The target was GTP cyclohydrolase 1 feedback regulatory protein from Xenopus tropicalis, which helps regulate tetrahydrobiopterin synthesis. Its site was a largely polar surface formed by two helices and the neighbouring loops and strands.

Target sequence: MPYVLISTQIRMETGPTIVGDEFSDTQLMAQLEADKRTVLGNNFSEYCVNEPPRVTLNKLEKLGYRVVSMTGVGQTLVWCLHKE

The starting binder was an antibody Fv: VH: QVQLVQSGAEVKKPGASVKVSCKASGYTSTSGNMNWMRQAPGQGLEWMGWIYIGGGVTTYADKFQGRVTFTLDTSISTAYMELSRLRSDDTAVYYCARKDPSSYYYYLLYWGQGTLVTVSS VL: DVVMTQSPLSLPVTLGQPASISCRSSQSLFEFDGIYDLHWYLQKPGQSPQLLIYLASNRASGVPDRFSGSGSGTDFTLKISRVEAEDVGVYYCMQALLLRPTFGQGTKLEIK

Structure prediction before any mutation:
Amino acid sequence: MPYVLISTQIRMETGPTIVGDEFSDTQLMAQLEADKRTVLGNNFSEYCVNEPPRVTLNKLEKLGYRVVSMTGVGQTLVWCLHKE
Amino acid sequence: QVQLVQSGAEVKKPGASVKVSCKASGYTSTSGNMNWMRQAPGQGLEWMGWIYIGGGVTTYADKFQGRVTFTLDTSISTAYMELSRLRSDDTAVYYCARKDPSSYYYYLLYWGQGTLVTVSS
Amino acid sequence: DVVMTQSPLSLPVTLGQPASISCRSSQSLFEFDGIYDLHWYLQKPGQSPQLLIYLASNRASGVPDRFSGSGSGTDFTLKISRVEAEDVGVYYCMQALLLRPTFGQGTKLEIK
């Protein structure tokens, strides 16, 4: 069963919320309606949504995910979700 | 602002395939899905599925699984719907549509003009 | 899939009189914070569907204020306070939970 990480800056009212990276399940990214962006000067692409993490978390709950862990470092909050 | 322009009407025989195009203009995002619906004469709207613009992943309604294929040509901002093994009850107007890109919520705001596909012997 | 049921299926109305269309879903359309995933479309003769009401009660851009939507849970209503000739067409309710849209059967509104 896949784990999913989402993250945002500590301003939780607007987003954006990062929902994936280059190796994320594209079916899930489609369900979240994520926008794939390549960061200039990096080899990575990210999937993001222009919404607060609350909206993203509620979408993931509808898809059968549950939050299993959460942490914060500096201004970044990270949620780890799992679907059985 | 966003416009969806579909290919013209088609007449096909049973057993053939049809490919309808939907060209989009007025948006720059790779997010979201292109939805396909159909409407048989005198009947209601029926969702056929969508294709994710950012990655080409598809979801098909169960009724059409195995007969419909959605594709994209992002170089010309065009989505395609191909329906195979046509039957007379596939005679319908086919629509493409997209949600409001400024909303968190999924409601179809932009619709193509429709493409009549007639299947007759 | 969520089944959407409209009534009536045919609605003849006298010009200038009110009209009301009901839509019922096979499961709750509750989203978050009192928001419901229920939308109304009008398909005028010979045209593509156009959005009238989104999220049960919000009028889309350019939609006259004689159109209003209400409801909660599984039961929703579209009202037209004073029917005009331009309101002729077929009205559909739609839900898109889990991004799998389903439509009601349609209500054909006609001026009698």

All structures and binding effects here were computed, not measured. Numbering runs sequentially along each chain and follows no antibody scheme. Binder residues are labelled heavy or light, and all others belong to the target. Each mutant was compared with the template, the best design up to that point.

The first mutant had tryptophan in place of heavy Tyr52, a CDR-H2 residue that lay against the target's Met29 and Ala30 and hydrogen-bonded to the Ala34 backbone. Predicted binding was about the same, and the template was retained. Tryptophan preserved those contacts and reached Tyr47, while light Glu31 lost its salt bridge to Lys62. Either aromatic ring seemed to fit.

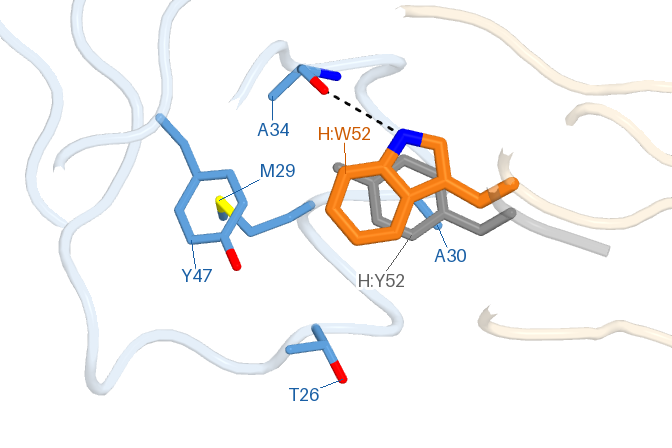
Tryptophan (orange) in place of heavy Tyr52 (gray), with target Met29, Ala30, Ala34 and Tyr47 in blue. Throughout, dashed lines are the polar contacts of just the one model drawn; the text follows the consensus of the predictions, so the two can differ.

Next came aspartate in place of heavy Val57, glutamate in place of light Asp33 and glutamine in place of light Leu98. The valine had touched Thr26 and Gln27, the aspartate had paired with Arg54, and the leucine had rested on Lys62. This combination was predicted to weaken binding and was dropped. Its pose was uncertain, though making two nonpolar contact residues polar may have cost packing.

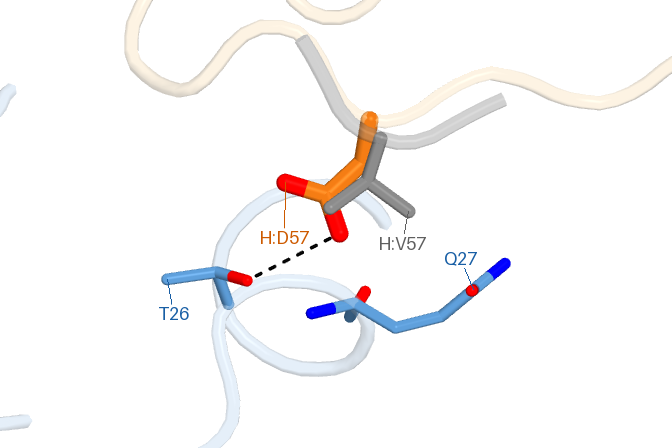
Aspartate in place of heavy Val57, with target Thr26 and Gln27.

Glutamine in place of light Leu98, the Lys62 contact, was then paired with valine in place of heavy Lys99, which lay against Glu33 from CDR-H3 and formed a salt bridge with it. The prediction was again weaker binding. With no reliable pose, the loss of a complementary charge could not be separated from the loss of the leucine.

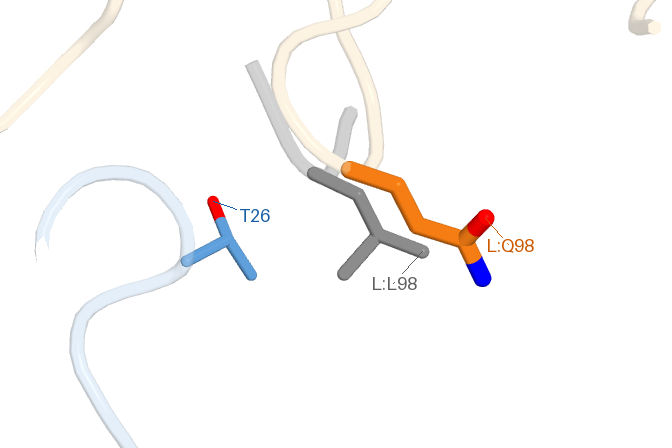
Glutamine in place of light Leu98, with target Thr26 and the old binder laid onto the new pose.

Another mutant put asparagine in place of heavy Val57, beside Thr26 and Gln27, and tyrosine in place of light Glu31, the CDR-L1 partner of Lys62. Together they were predicted to weaken binding. The complex could not be modelled with confidence, but giving up both a nonpolar contact and a charge pair was a plausible cause.

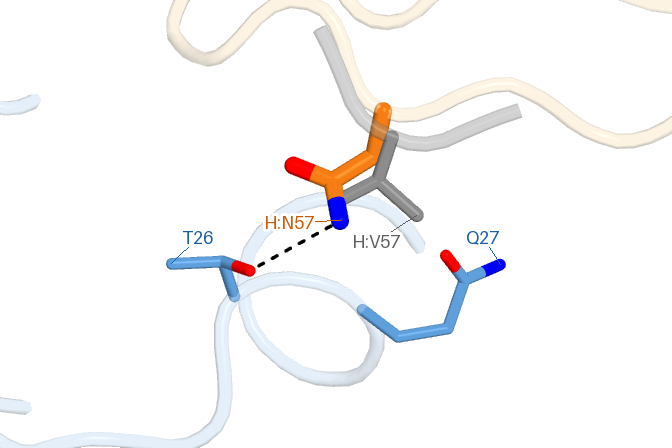
Asparagine in place of heavy Val57, with target Thr26 and Gln27.

Aspartate was tried alone in place of light Phe32, whose ring leaned on Asn58 and Lys62. Computed binding hardly moved, so phenylalanine stayed. The aspartate formed a salt bridge with Arg54, and light Leu97 now met Lys62. On this basic helix, charge pairing apparently made up for the ring.

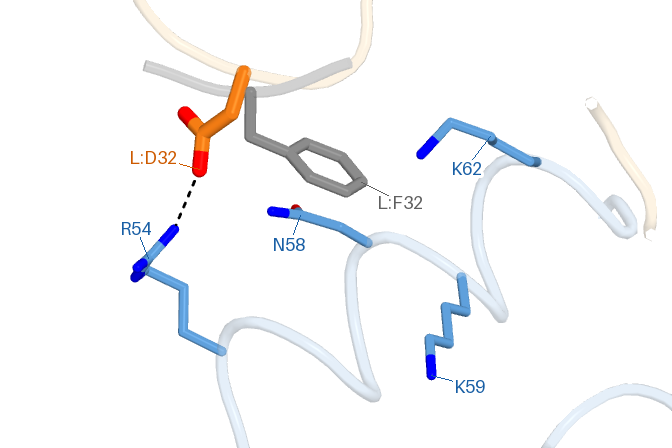
Aspartate in place of light Phe32, with target Arg54, Asn58, Lys59 and Lys62.

The next mutant carried aspartate in place of heavy Gly55, tyrosine in place of light Phe30 and leucine in place of light Glu31. Of the old residues, only the glutamate had a consistent partner, Lys62. The set was predicted to weaken binding and was discarded. No dependable pose emerged to show which mutation was responsible.

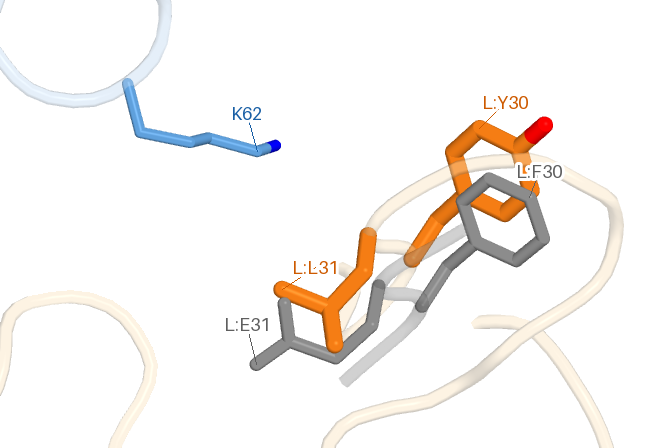
Leucine in place of light Glu31 and tyrosine in place of light Phe30, with target Lys62.

Phenylalanine in place of light Glu31, opposite Lys62, was combined with isoleucine in place of light Leu97, a CDR-L3 residue without a persistent contact. Predicted binding was essentially unchanged, and the template stood. Although the pose was uncertain, this suggested that the salt bridge to Lys62 was dispensable and might not alone explain the earlier losses.

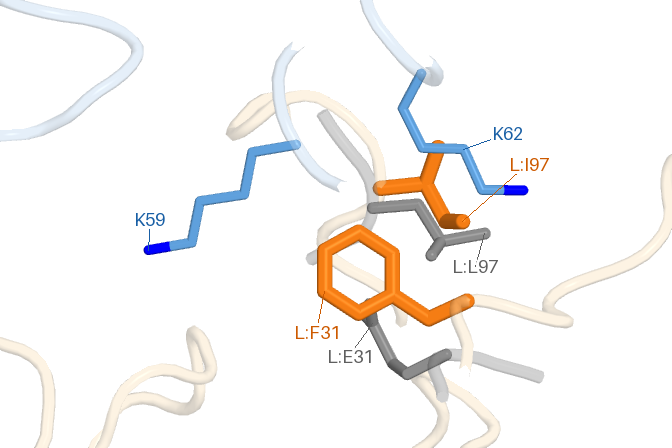
Phenylalanine in place of light Glu31 and isoleucine in place of light Leu97, with target Lys59 and Lys62.

Asparagine in place of heavy Tyr106, which lay against Glu33, came with aspartate in place of the unengaged light Leu97. The pair was predicted to weaken binding. Removing a large CDR-H3 ring or adding a poorly accommodated charge could have been the reason, but the modelled pose was too doubtful to tell.

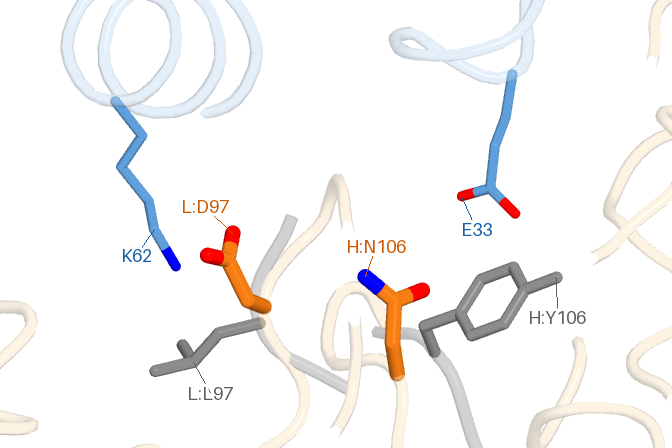
Asparagine in place of heavy Tyr106 and aspartate in place of light Leu97, with target Glu33 and Lys62.

Leucine was then put in place of heavy Asn33, a CDR-H1 residue that only grazed Ala30. This single mutation was predicted to strengthen binding, and the mutant became the template. Leucine settled against Ala30 and heavy Tyr52 reached Thr26, while light Leu99 lost touch with Glu33. A nonpolar side chain probably suited the alanine's methyl group better than an amide had.

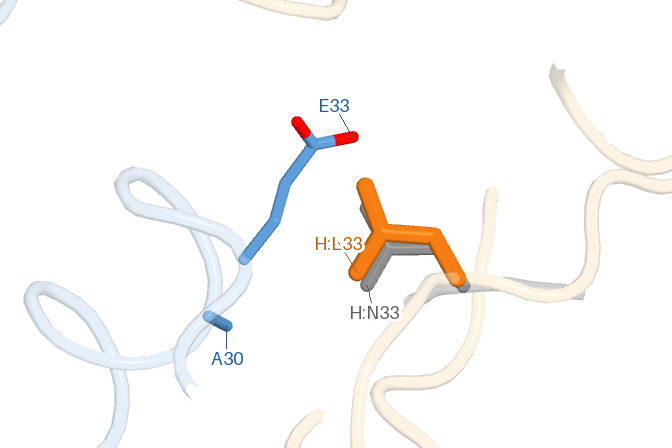
Leucine in place of heavy Asn33, with target Ala30 and Glu33.

Onto that template went glutamine in place of heavy Gly54, glutamate in place of heavy Gly55 and asparagine in place of light Leu99. The glycines had just brushed Lys36 and Thr26, respectively, and the leucine had rested on Gln31. Predicted binding strengthened, and all three were carried forward. The glutamine lay along Lys36 and hydrogen-bonded to its backbone, the glutamate touched and hydrogen-bonded to Tyr47, and the asparagine bonded to the Gln31 backbone. These polar contacts apparently outweighed the loss of the salt bridge from heavy Lys99 to Glu33, though no one mutation could be credited.

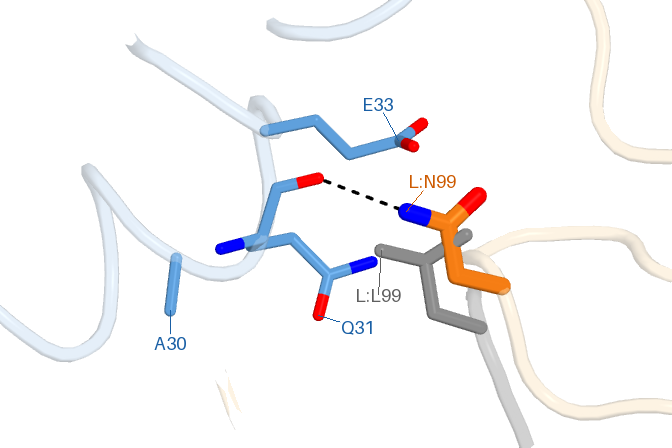
Asparagine in place of light Leu99, with target Ala30, Gln31 and Glu33.

Tyrosine was next tried in place of light Leu98, which touched Lys62 and hydrogen-bonded through its backbone to Gln31. It was predicted to weaken binding greatly, so leucine was kept. Tyrosine still met Lys62, but the bond to Gln31 disappeared, as did the salt bridge from light Asp33 to Arg54. The bulkier ring may have shifted the light-chain loops, although contacts were also gained elsewhere and the size of the loss was not fully explained.

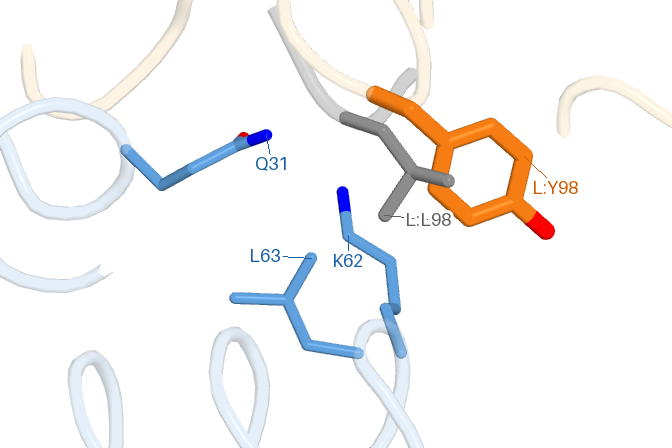
Tyrosine in place of light Leu98, with target Gln31, Lys62 and Leu63.

A reversion put glycine in place of heavy Glu55, the partner of Tyr47. Modelled binding stayed about level, and the template kept its glutamate. The Tyr47 contacts and the Arg54 salt bridge were lost, while heavy Gln54 gained a hydrogen bond to Asp35. The earlier gain therefore probably owed more to heavy Gln54, light Asn99 or both.

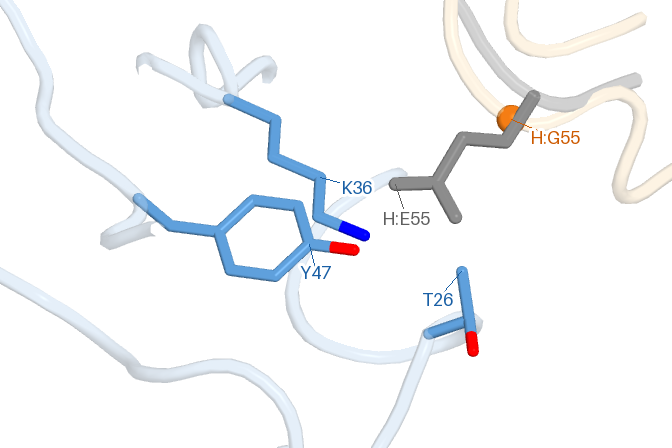
Glycine in place of heavy Glu55, with target Thr26, Lys36 and Tyr47.

Asparagine returned in place of heavy Leu33, which by then lay against Glu33, alongside leucine in place of both heavy Ile53 and light Arg100, neither a regular contact. This mutant was predicted to weaken binding and was set aside. The asparagine only skimmed Ala30 and Glu33, neither new leucine engaged the target, and heavy Gln54 lost its bond to the Lys36 backbone. That fitted a preference for leucine at heavy position 33, though the other mutations may have acted indirectly.

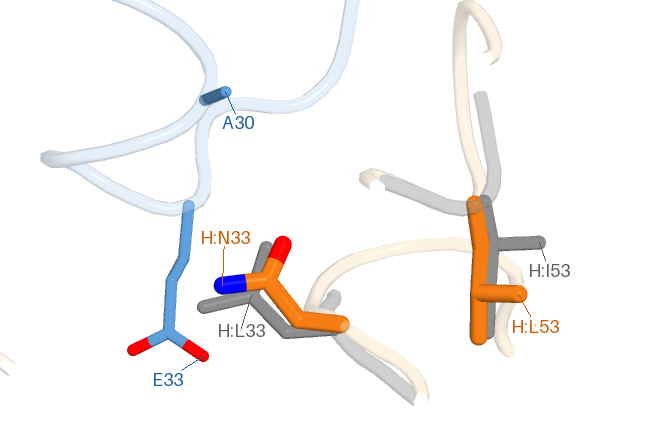
Asparagine in place of heavy Leu33 and leucine in place of heavy Ile53, with target Ala30 and Glu33.

In CDR-H1, histidine went in place of heavy Ser31, which touched Asp35, and tyrosine in place of heavy Gly32, which scarcely reached Glu33. The pair was predicted to strengthen binding and entered the template. Their own contacts changed little, but the heavy Leu33 backbone now hydrogen-bonded to Glu33, heavy Tyr52 exchanged Met29 for Glu33, and heavy Gln54 bonded to Asp35. The benefit may have come from reshaping the loop and positioning its neighbours.

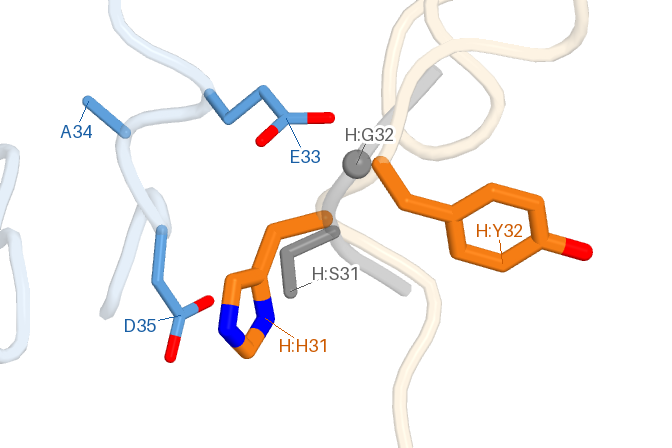
Histidine in place of heavy Ser31 and tyrosine in place of heavy Gly32, with target Glu33, Ala34 and Asp35.

A further mutant had histidine in place of heavy Leu33, threonine in place of heavy Trp50 and leucine in place of heavy Val57. The old leucine had held Glu33, the tryptophan had covered Ala30 and Gln31, and the valine had met Thr26, Gln27 and Ala30. Predicted binding weakened sharply, and the template was retained. No trustworthy pose resulted, but the mutations probably disrupted the nonpolar patch facing that helix.

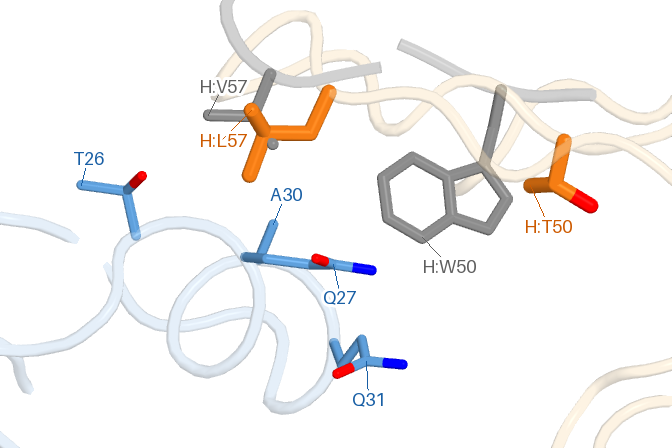
Leucine in place of heavy Val57 and threonine in place of heavy Trp50, with target Thr26, Gln27, Ala30 and Gln31.

The best design overall thus carried heavy His31, Tyr32, Leu33, Gln54 and Glu55, together with light Asn99. It was predicted to bind far more strongly than the starting Fv, with moderate confidence in the modelled interface.

Its sequence was: VH: QVQLVQSGAEVKKPGASVKVSCKASGYTSTHYLMNWMRQAPGQGLEWMGWIYIQEGVTTYADKFQGRVTFTLDTSISTAYMELSRLRSDDTAVYYCARKDPSSYYYYLLYWGQGTLVTVSS VL: DVVMTQSPLSLPVTLGQPASISCRSSQSLFEFDGIYDLHWYLQKPGQSPQLLIYLASNRASGVPDRFSGSGSGTDFTLKISRVEAEDVGVYYCMQALLNRPTFGQGTKLEIK

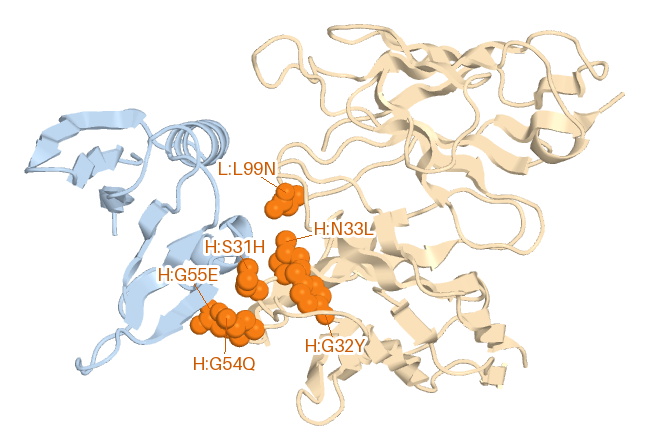
The whole final complex, with the target pale blue, the binder pale orange and side chains that differ from the start as orange spheres.

The predictions favored nonpolar packing on the target's helix around Ala30, bordered by hydrogen bonds. Heavy Leu33 had the clearest individual support. Beside it were heavy Trp50 and Val57, which were only ever mutated in combinations, and heavy position 52, where either tyrosine or tryptophan served. Amides at heavy 54 and light 99 reached the backbone of Lys36 and Gln31, and heavy His31 and Tyr32 were favored as a pair near Glu33 and Asp35. Against Lys62, light position 98 did best with leucine. Individual salt bridges and the Tyr47 contact appeared negotiable. The changes to avoid, by these predictions, were tyrosine at light 98 and, less certainly, combinations that made the nonpolar contacts polar or removed heavy Lys99 or Tyr106 from beside Glu33.